A tyrosine on a surface loop, with a tryptophan beside it, marked the binding site on the target, a cyclic-phosphate processing Receiver domain-containing protein from Gammaproteobacteria.

Target sequence: MQVYLDDERATPEGWVRVYWPDEAIALLQTGEVTRISLDHDLGDDARGTGYDVIVWIEEAVIARGFRPPQIAVHSANPAARLRMQAGIEAIARAWADRANRAG

Starting 77-residue minibinder: MERVLEFARRLMSAESYEEREAIMREFMAENGLSAEEMAESFERLEEKLEEEGMSREDKMLASYLVVVFPSLDRALQ

A model of the two together, with the target as the first chain:
Amino acid sequence: MQVYLDDERATPEGWVRVYWPDEAIALLQTGEVTRISLDHDLGDDARGTGYDVIVWIEEAVIARGFRPPQIAVHSANPAARLRMQAGIEAIARAWADRANRAG
Amino acid sequence: MERVLEFARRLMSAESYEEREAIMREFMAENGLSAEEMAESFERLEEKLEEEGMSREDKMLASYLVVVFPSLDRALQ
């Protein structure tokens, strides 16, 4: 399953659209998400941003060994992109570190 | 079962958050169901599909409903 978190852009063909971080997180918990592409700004910061999904994934990897999907960022917000990319790199490091110890 | 899967397809095809909410309101009104009754129906559908080996698309649609419906229900409160 490929998940697209965005409030405005057209959904890529074959992808599942969600609008809010809690929806993306709930789908991730099924274990069936192989790719996820995240916008940051979703139109209501009180309901969260795409960064919240990255934070959840990192915590899940560290705490429970959750296998992260392939993560992309499609936000036009430069500051958000930098934070999200750093988070993606942290997830990759946490996964690699945990997988080596499990070995 | 077919009406619920068609409902999932409509929700997934929405081009805006507002359209998705409108589709949900319409379905609830048409069927005279409470949010709780709808959630129970989606869970039963998901369980039945796991047992019966329905297509991957049908199982994805059912999972989408179970996962997304609580978020939609909260938005309508």

In the starting model, binder helix 2 covered this pair, Tyr19 and Trp20, while helix 4 lay against the target helix bearing Asp22, Glu23, Ala26 and Leu27. All structures and binding effects were computed and would need experimental confirmation. Each variant was built on the incumbent, the best design up to that point.

## Ala75→Gln

With Ala75→Gln, the binder was predicted to grip the target about as tightly as the starting design, which remained the incumbent. Ala75, on helix 4, had only grazed target Arg47, and the variant could not be placed reliably.

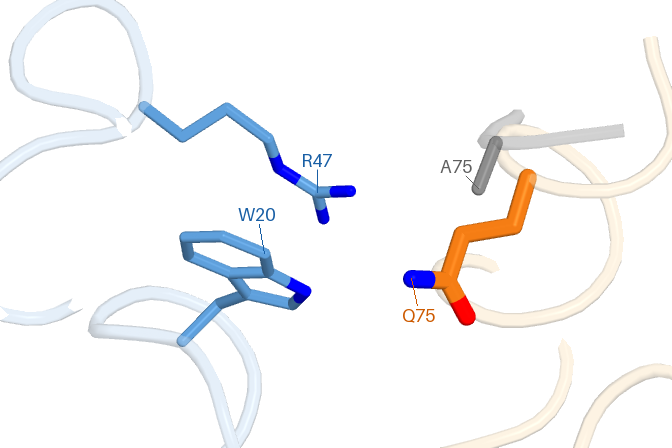
Ala75→Gln near target Trp20 and Arg47, with the old side chain gray, the new one orange and target residues blue. In every panel, a dashed line is a polar contact in that particular model; a bond that most other predictions lack is treated as absent in the text.

## Arg20→Lys

Arg20→Lys undermined the predicted interaction. On helix 2, Arg20 had rested against target Tyr19 and formed a salt bridge with Glu23. Lysine keeps the charge but lacks the flat guanidinium group that probably served both contacts, although no dependable pose emerged to confirm this.

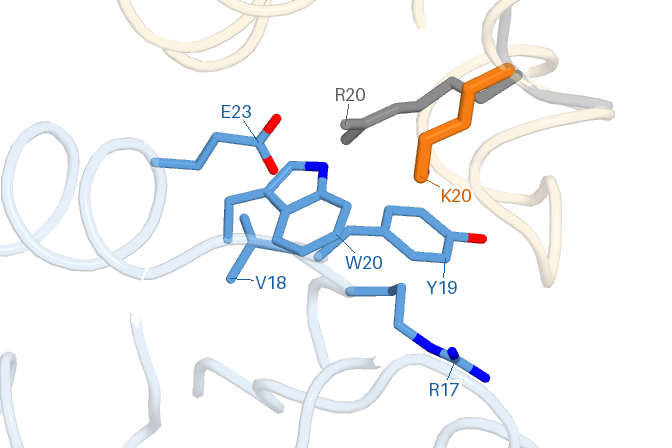
Arg20→Lys overlaid on the earlier pose, near target Tyr19, Trp20 and Glu23.

## Val67→Pro

The computed consequence of Val67→Pro was a loss in binding. Val67 had lain against target Ala26 and Leu27, whereas the variant's placement was uncertain. Proline cannot donate a backbone hydrogen bond and may have distorted helix 4.

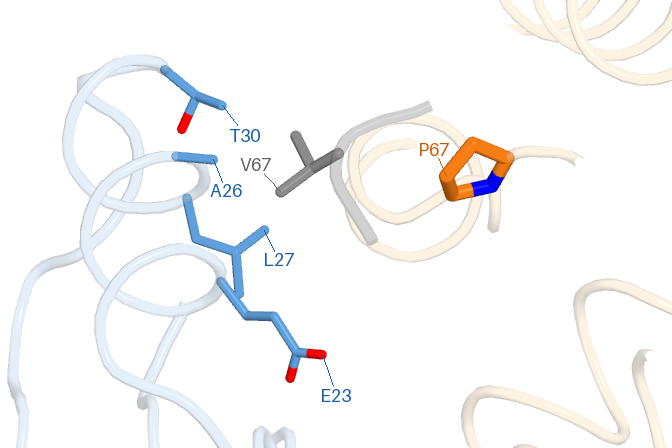
Val67→Pro overlaid on the earlier pose, near target Ala26 and Leu27.

## Ala14→Ile, Tyr17→Phe, Arg20→Met

Once Ala14→Ile, Tyr17→Phe and Arg20→Met were made, the expected grip loosened. Ala14 had hydrogen-bonded to target Tyr19 through its backbone, and Tyr17 had covered Tyr19 and Trp20. Methionine could not reproduce Arg20's salt bridge, a plausible cause, but the mutations were not separated and the new pose was unresolved.

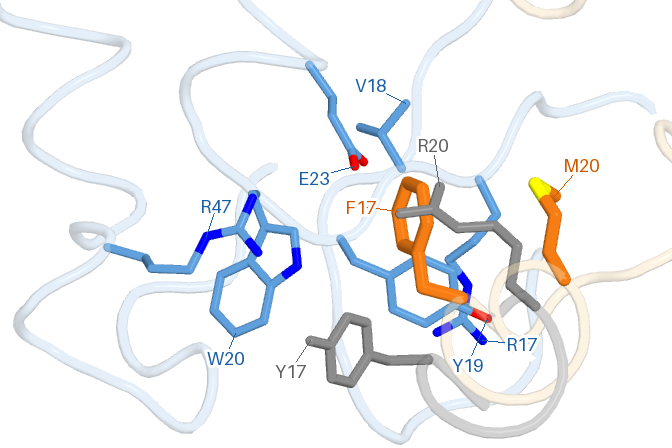
Tyr17→Phe and Arg20→Met overlaid on the earlier pose, near target Tyr19, Trp20 and Glu23.

## Tyr17→Arg, Met38→Ala, Met60→Asn

Together, Tyr17→Arg, Met38→Ala and Met60→Asn reinforced the modelled interaction and were carried forward. Binder Arg17 kept the packing against target Tyr19 and Trp20, possibly adding cation–π attraction. Asn60 settled against target Met1, which Met60 had only brushed, and position 38 made no lasting contact. The gain came although binder Ser71 lost its hydrogen bond to target Asp22 and binder Arg74 approached the like-charged target Arg47.

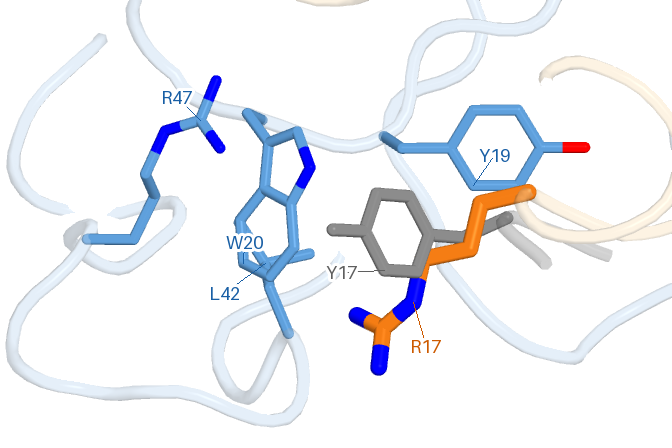
Tyr17→Arg with target Tyr19, Trp20, Leu42 and Arg47.

## Val67→Ala

Val67→Ala brought a predicted gain in binding and was retained. Alanine touched target Ala26 and Leu27 as valine had, so the contacts offered no clear explanation. A smaller side chain may have fitted more easily between the helices.

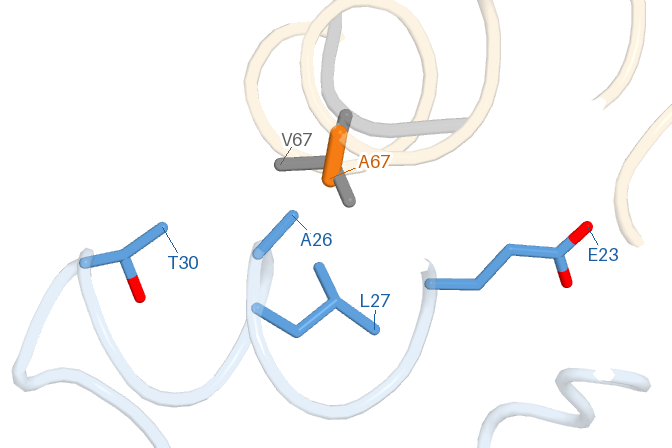
Val67→Ala with target Glu23, Ala26, Leu27 and Thr30.

## Ala14→Trp, Asn60→Trp

With Ala14→Trp and Asn60→Trp, the binder was predicted to hold more loosely than the incumbent. Position 14 only skimmed target Tyr19 before and after, and position 60 stayed against target Met1. Binder Glu15 even gained a salt bridge to target Arg17 and a backbone hydrogen bond to Tyr19, leaving the decline unexplained.

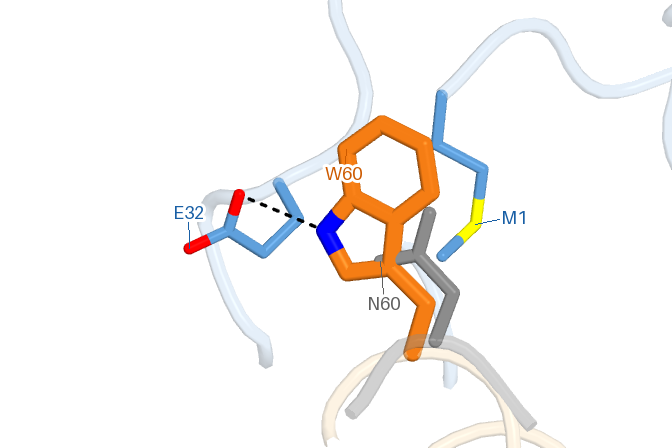
Asn60→Trp with target Met1 and Glu32.

## Asn60→Thr, Ser71→Gln

Asn60→Thr and Ser71→Gln severely weakened the computed interaction, and the binder adopted a different pose. Ser71 had hydrogen-bonded to target Glu23 and Arg47, whereas Gln71 scarcely reached target Met1. Thr60 moved from Met1 to target Arg17, bonding to its backbone. Glutamine may have been too long for the serine's polar niche, though its effect was not isolated.

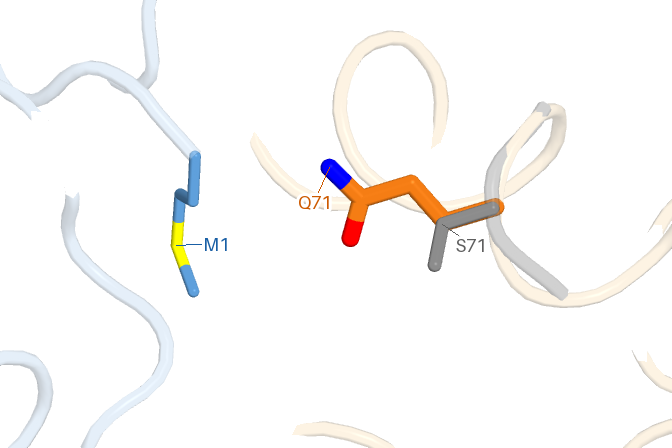
Ser71→Gln near target Met1, with the old binder overlaid on the new pose.

## Arg17→Phe, Tyr64→Ala

The predicted result of Arg17→Phe and Tyr64→Ala was a large loss in binding, with no trustworthy pose. Besides covering the aromatic pair, the incumbent's Arg17 had formed a salt bridge with target Asp7 and a hydrogen bond to the Leu42 backbone. Phenylalanine could make neither bond, and alanine removed the ring that had rested on target Val16. Either change could have been responsible.

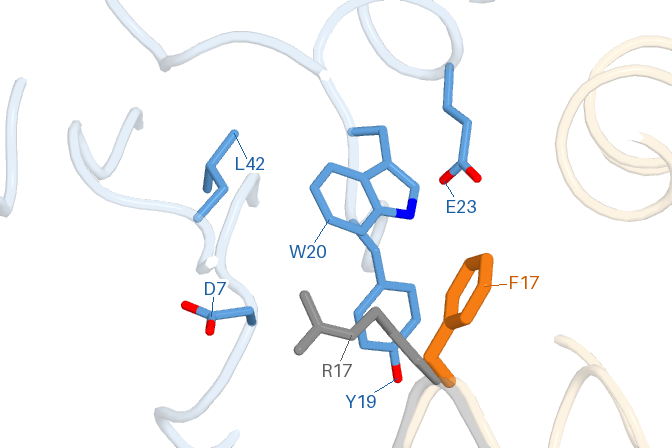
Arg17→Phe overlaid on the earlier pose, near target Asp7, Tyr19, Trp20 and Leu42.

## Glu6→Ser, Met12→Gln, Lys59→Arg, Ser63→Ala

Once Glu6→Ser, Met12→Gln, Lys59→Arg and Ser63→Ala were introduced, the modelled grip tightened, and all four were kept. Gln12 preserved the packing against target Val16, Ala63 remained at the fringe of target Leu27 and Thr30, and positions 6 and 59 had no persistent partner. The contacts did not reveal the source of the gain.

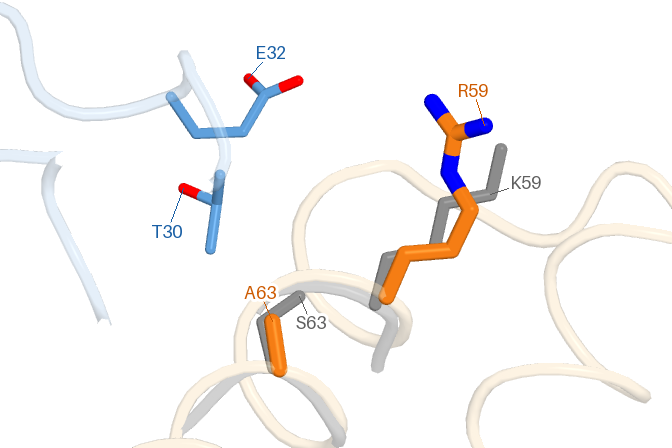
Ser63→Ala and Lys59→Arg with target Thr30 and Glu32.

## Glu46→Tyr, Met54→Ala

Glu46→Tyr and Met54→Ala strengthened the predicted interaction, giving a new incumbent. Neither position, in helix 3 and a loop respectively, steadily touched the target before or after. The effect may have been indirect, through the binder's own fold.

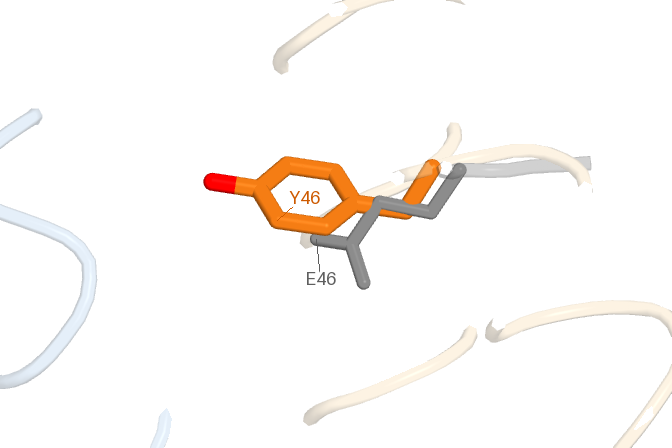
Glu46→Tyr, with no target residue close enough to be drawn.

## Arg20→Lys, Glu43→Leu, Arg56→Ala

For Arg20→Lys, Glu43→Leu and Arg56→Ala, the computed outcome was a steep loss in binding. Lys20 still lay against target Tyr19 but no longer paired with Glu23, and Ala56 gave up a salt bridge to target Glu32. Position 43 remained outside the interface. Binder Arg17 also lost its hold on target Trp20 and Leu42. New contacts, including binder Ala63 against target Thr30, apparently did not compensate.

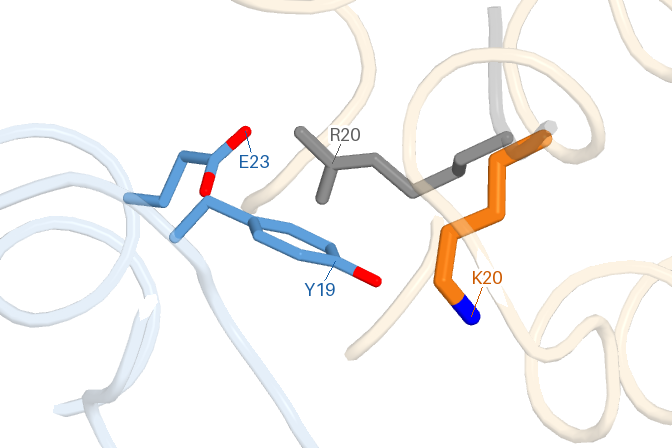
Arg20→Lys with target Tyr19 and Glu23.

## Arg20→Lys, Ala67→Phe

With Arg20→Lys and Ala67→Phe, the binder was expected to grip far more loosely than the incumbent, and its position was ill-defined. Lysine had already been unfavorable alone, and phenylalanine may also have crowded target Ala26 and Leu27, where alanine had fitted.

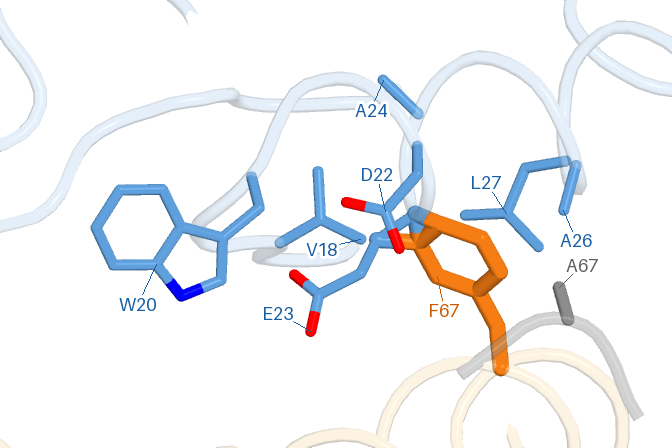
Ala67→Phe with target residues including Glu23, Ala26 and Leu27.

## Ser16→Phe

Owing to Ser16→Phe, the modelled interaction weakened. This loop position kept its backbone hydrogen bond to target Tyr19, but neighboring binder Arg17 lost its bond to the backbone of target Leu42. The bulky ring may have disturbed the arginine's placement.

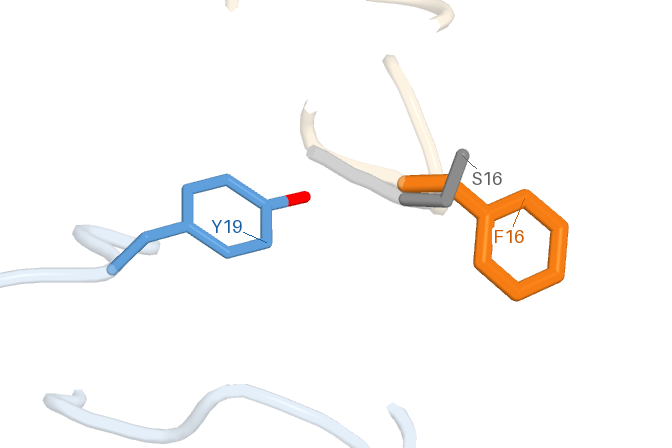
Ser16→Phe with target Tyr19.

## Arg17→Tyr, Ile23→Leu, Arg56→Ala, Ala67→Met

Arg17→Tyr, Ile23→Leu, Arg56→Ala and Ala67→Met produced a large predicted loss in binding. Tyr17 still covered the aromatic pair but did not bond to target Leu42, and Ala56 again forfeited the salt bridge to target Glu32. Met67 extended its packing to target Thr30, while binder position 23 had no stable contact. The missing polar links probably contributed, as may the added bulk at 67.

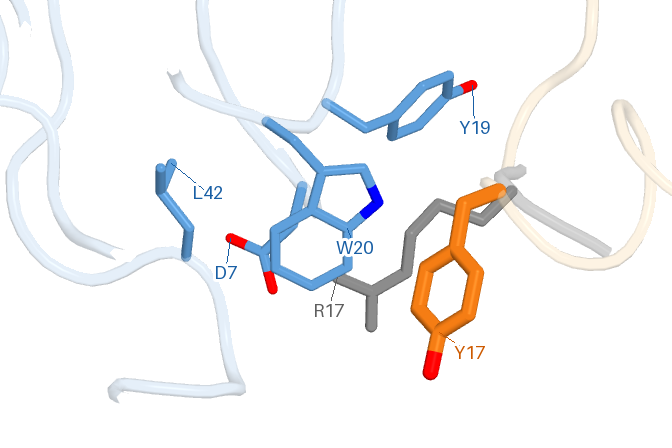
Arg17→Tyr with target Asp7, Tyr19, Trp20 and Leu42.

## Pro70→Gln

Once Pro70→Gln was made, the binder was predicted to grip far more tightly than the incumbent, and the mutation was kept. Pro70 had made no lasting contact, and Gln70 merely brushed target Ala26. Elsewhere, binder Arg56 and Asn60 gained packing against target Glu32 and binder Arg17 formed a backbone hydrogen bond to target Tyr19, while binder Ala67 drew away from Ala26. Removing the proline may have let helix 4 seat better.

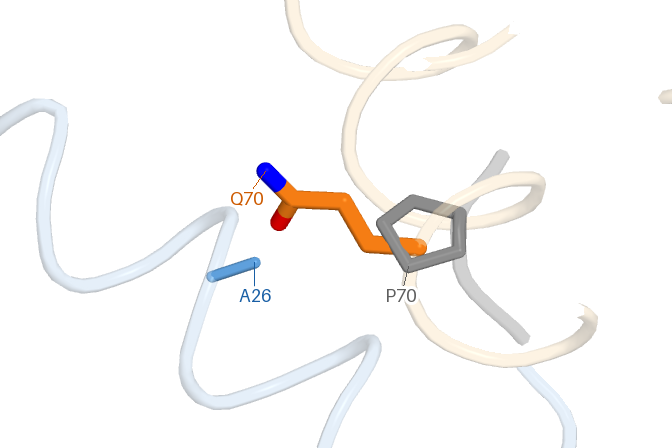
Pro70→Gln with target Ala26.

## What the predictions favored

The Pro70→Gln variant was the best overall, with predicted binding far better than the start. It also carried Glu6→Ser, Met12→Gln, Tyr17→Arg, Met38→Ala, Glu46→Tyr, Met54→Ala, Lys59→Arg, Met60→Asn, Ser63→Ala and Val67→Ala.

Final sequence: MERVLSFARRLQSAESREEREAIMREFMAENGLSAEEAAESFERLYEKLEEEGASREDRNLAAYLVAVFQSLDRALQ

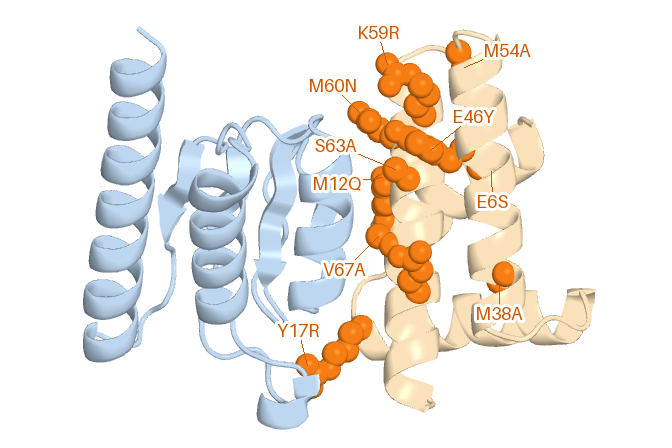
The final complex, with the target pale blue, the binder pale orange and side chains that differ from the start as orange spheres.

The predictions favored arginines at binder positions 17 and 20, which combined packing against target Tyr19 with salt bridges to Asp7 and Glu23, respectively. In the confidently modelled final interface, binder Arg56 and Arg59 also paired with target Glu32, and binder Arg74 with target Asp22. Small side chains suited the helix-to-helix contact: binder Ala67 met target Leu27, and binder Ser71 hydrogen-bonded to target Asp22, Glu23 and Arg47. Further packing came from binder Gln12 and Tyr64 on target Val16, Asn60 on target Met1 and Glu32, and Val68 on target Glu23.

The models disfavored proline at binder positions 67 and 70, lysine at 20 and phenylalanine at 16. Less certainly, because these mutations came only in combinations, they also argued against bulky residues at 14, 67 or 71 and against giving up binder Arg17, Arg56 or Tyr64.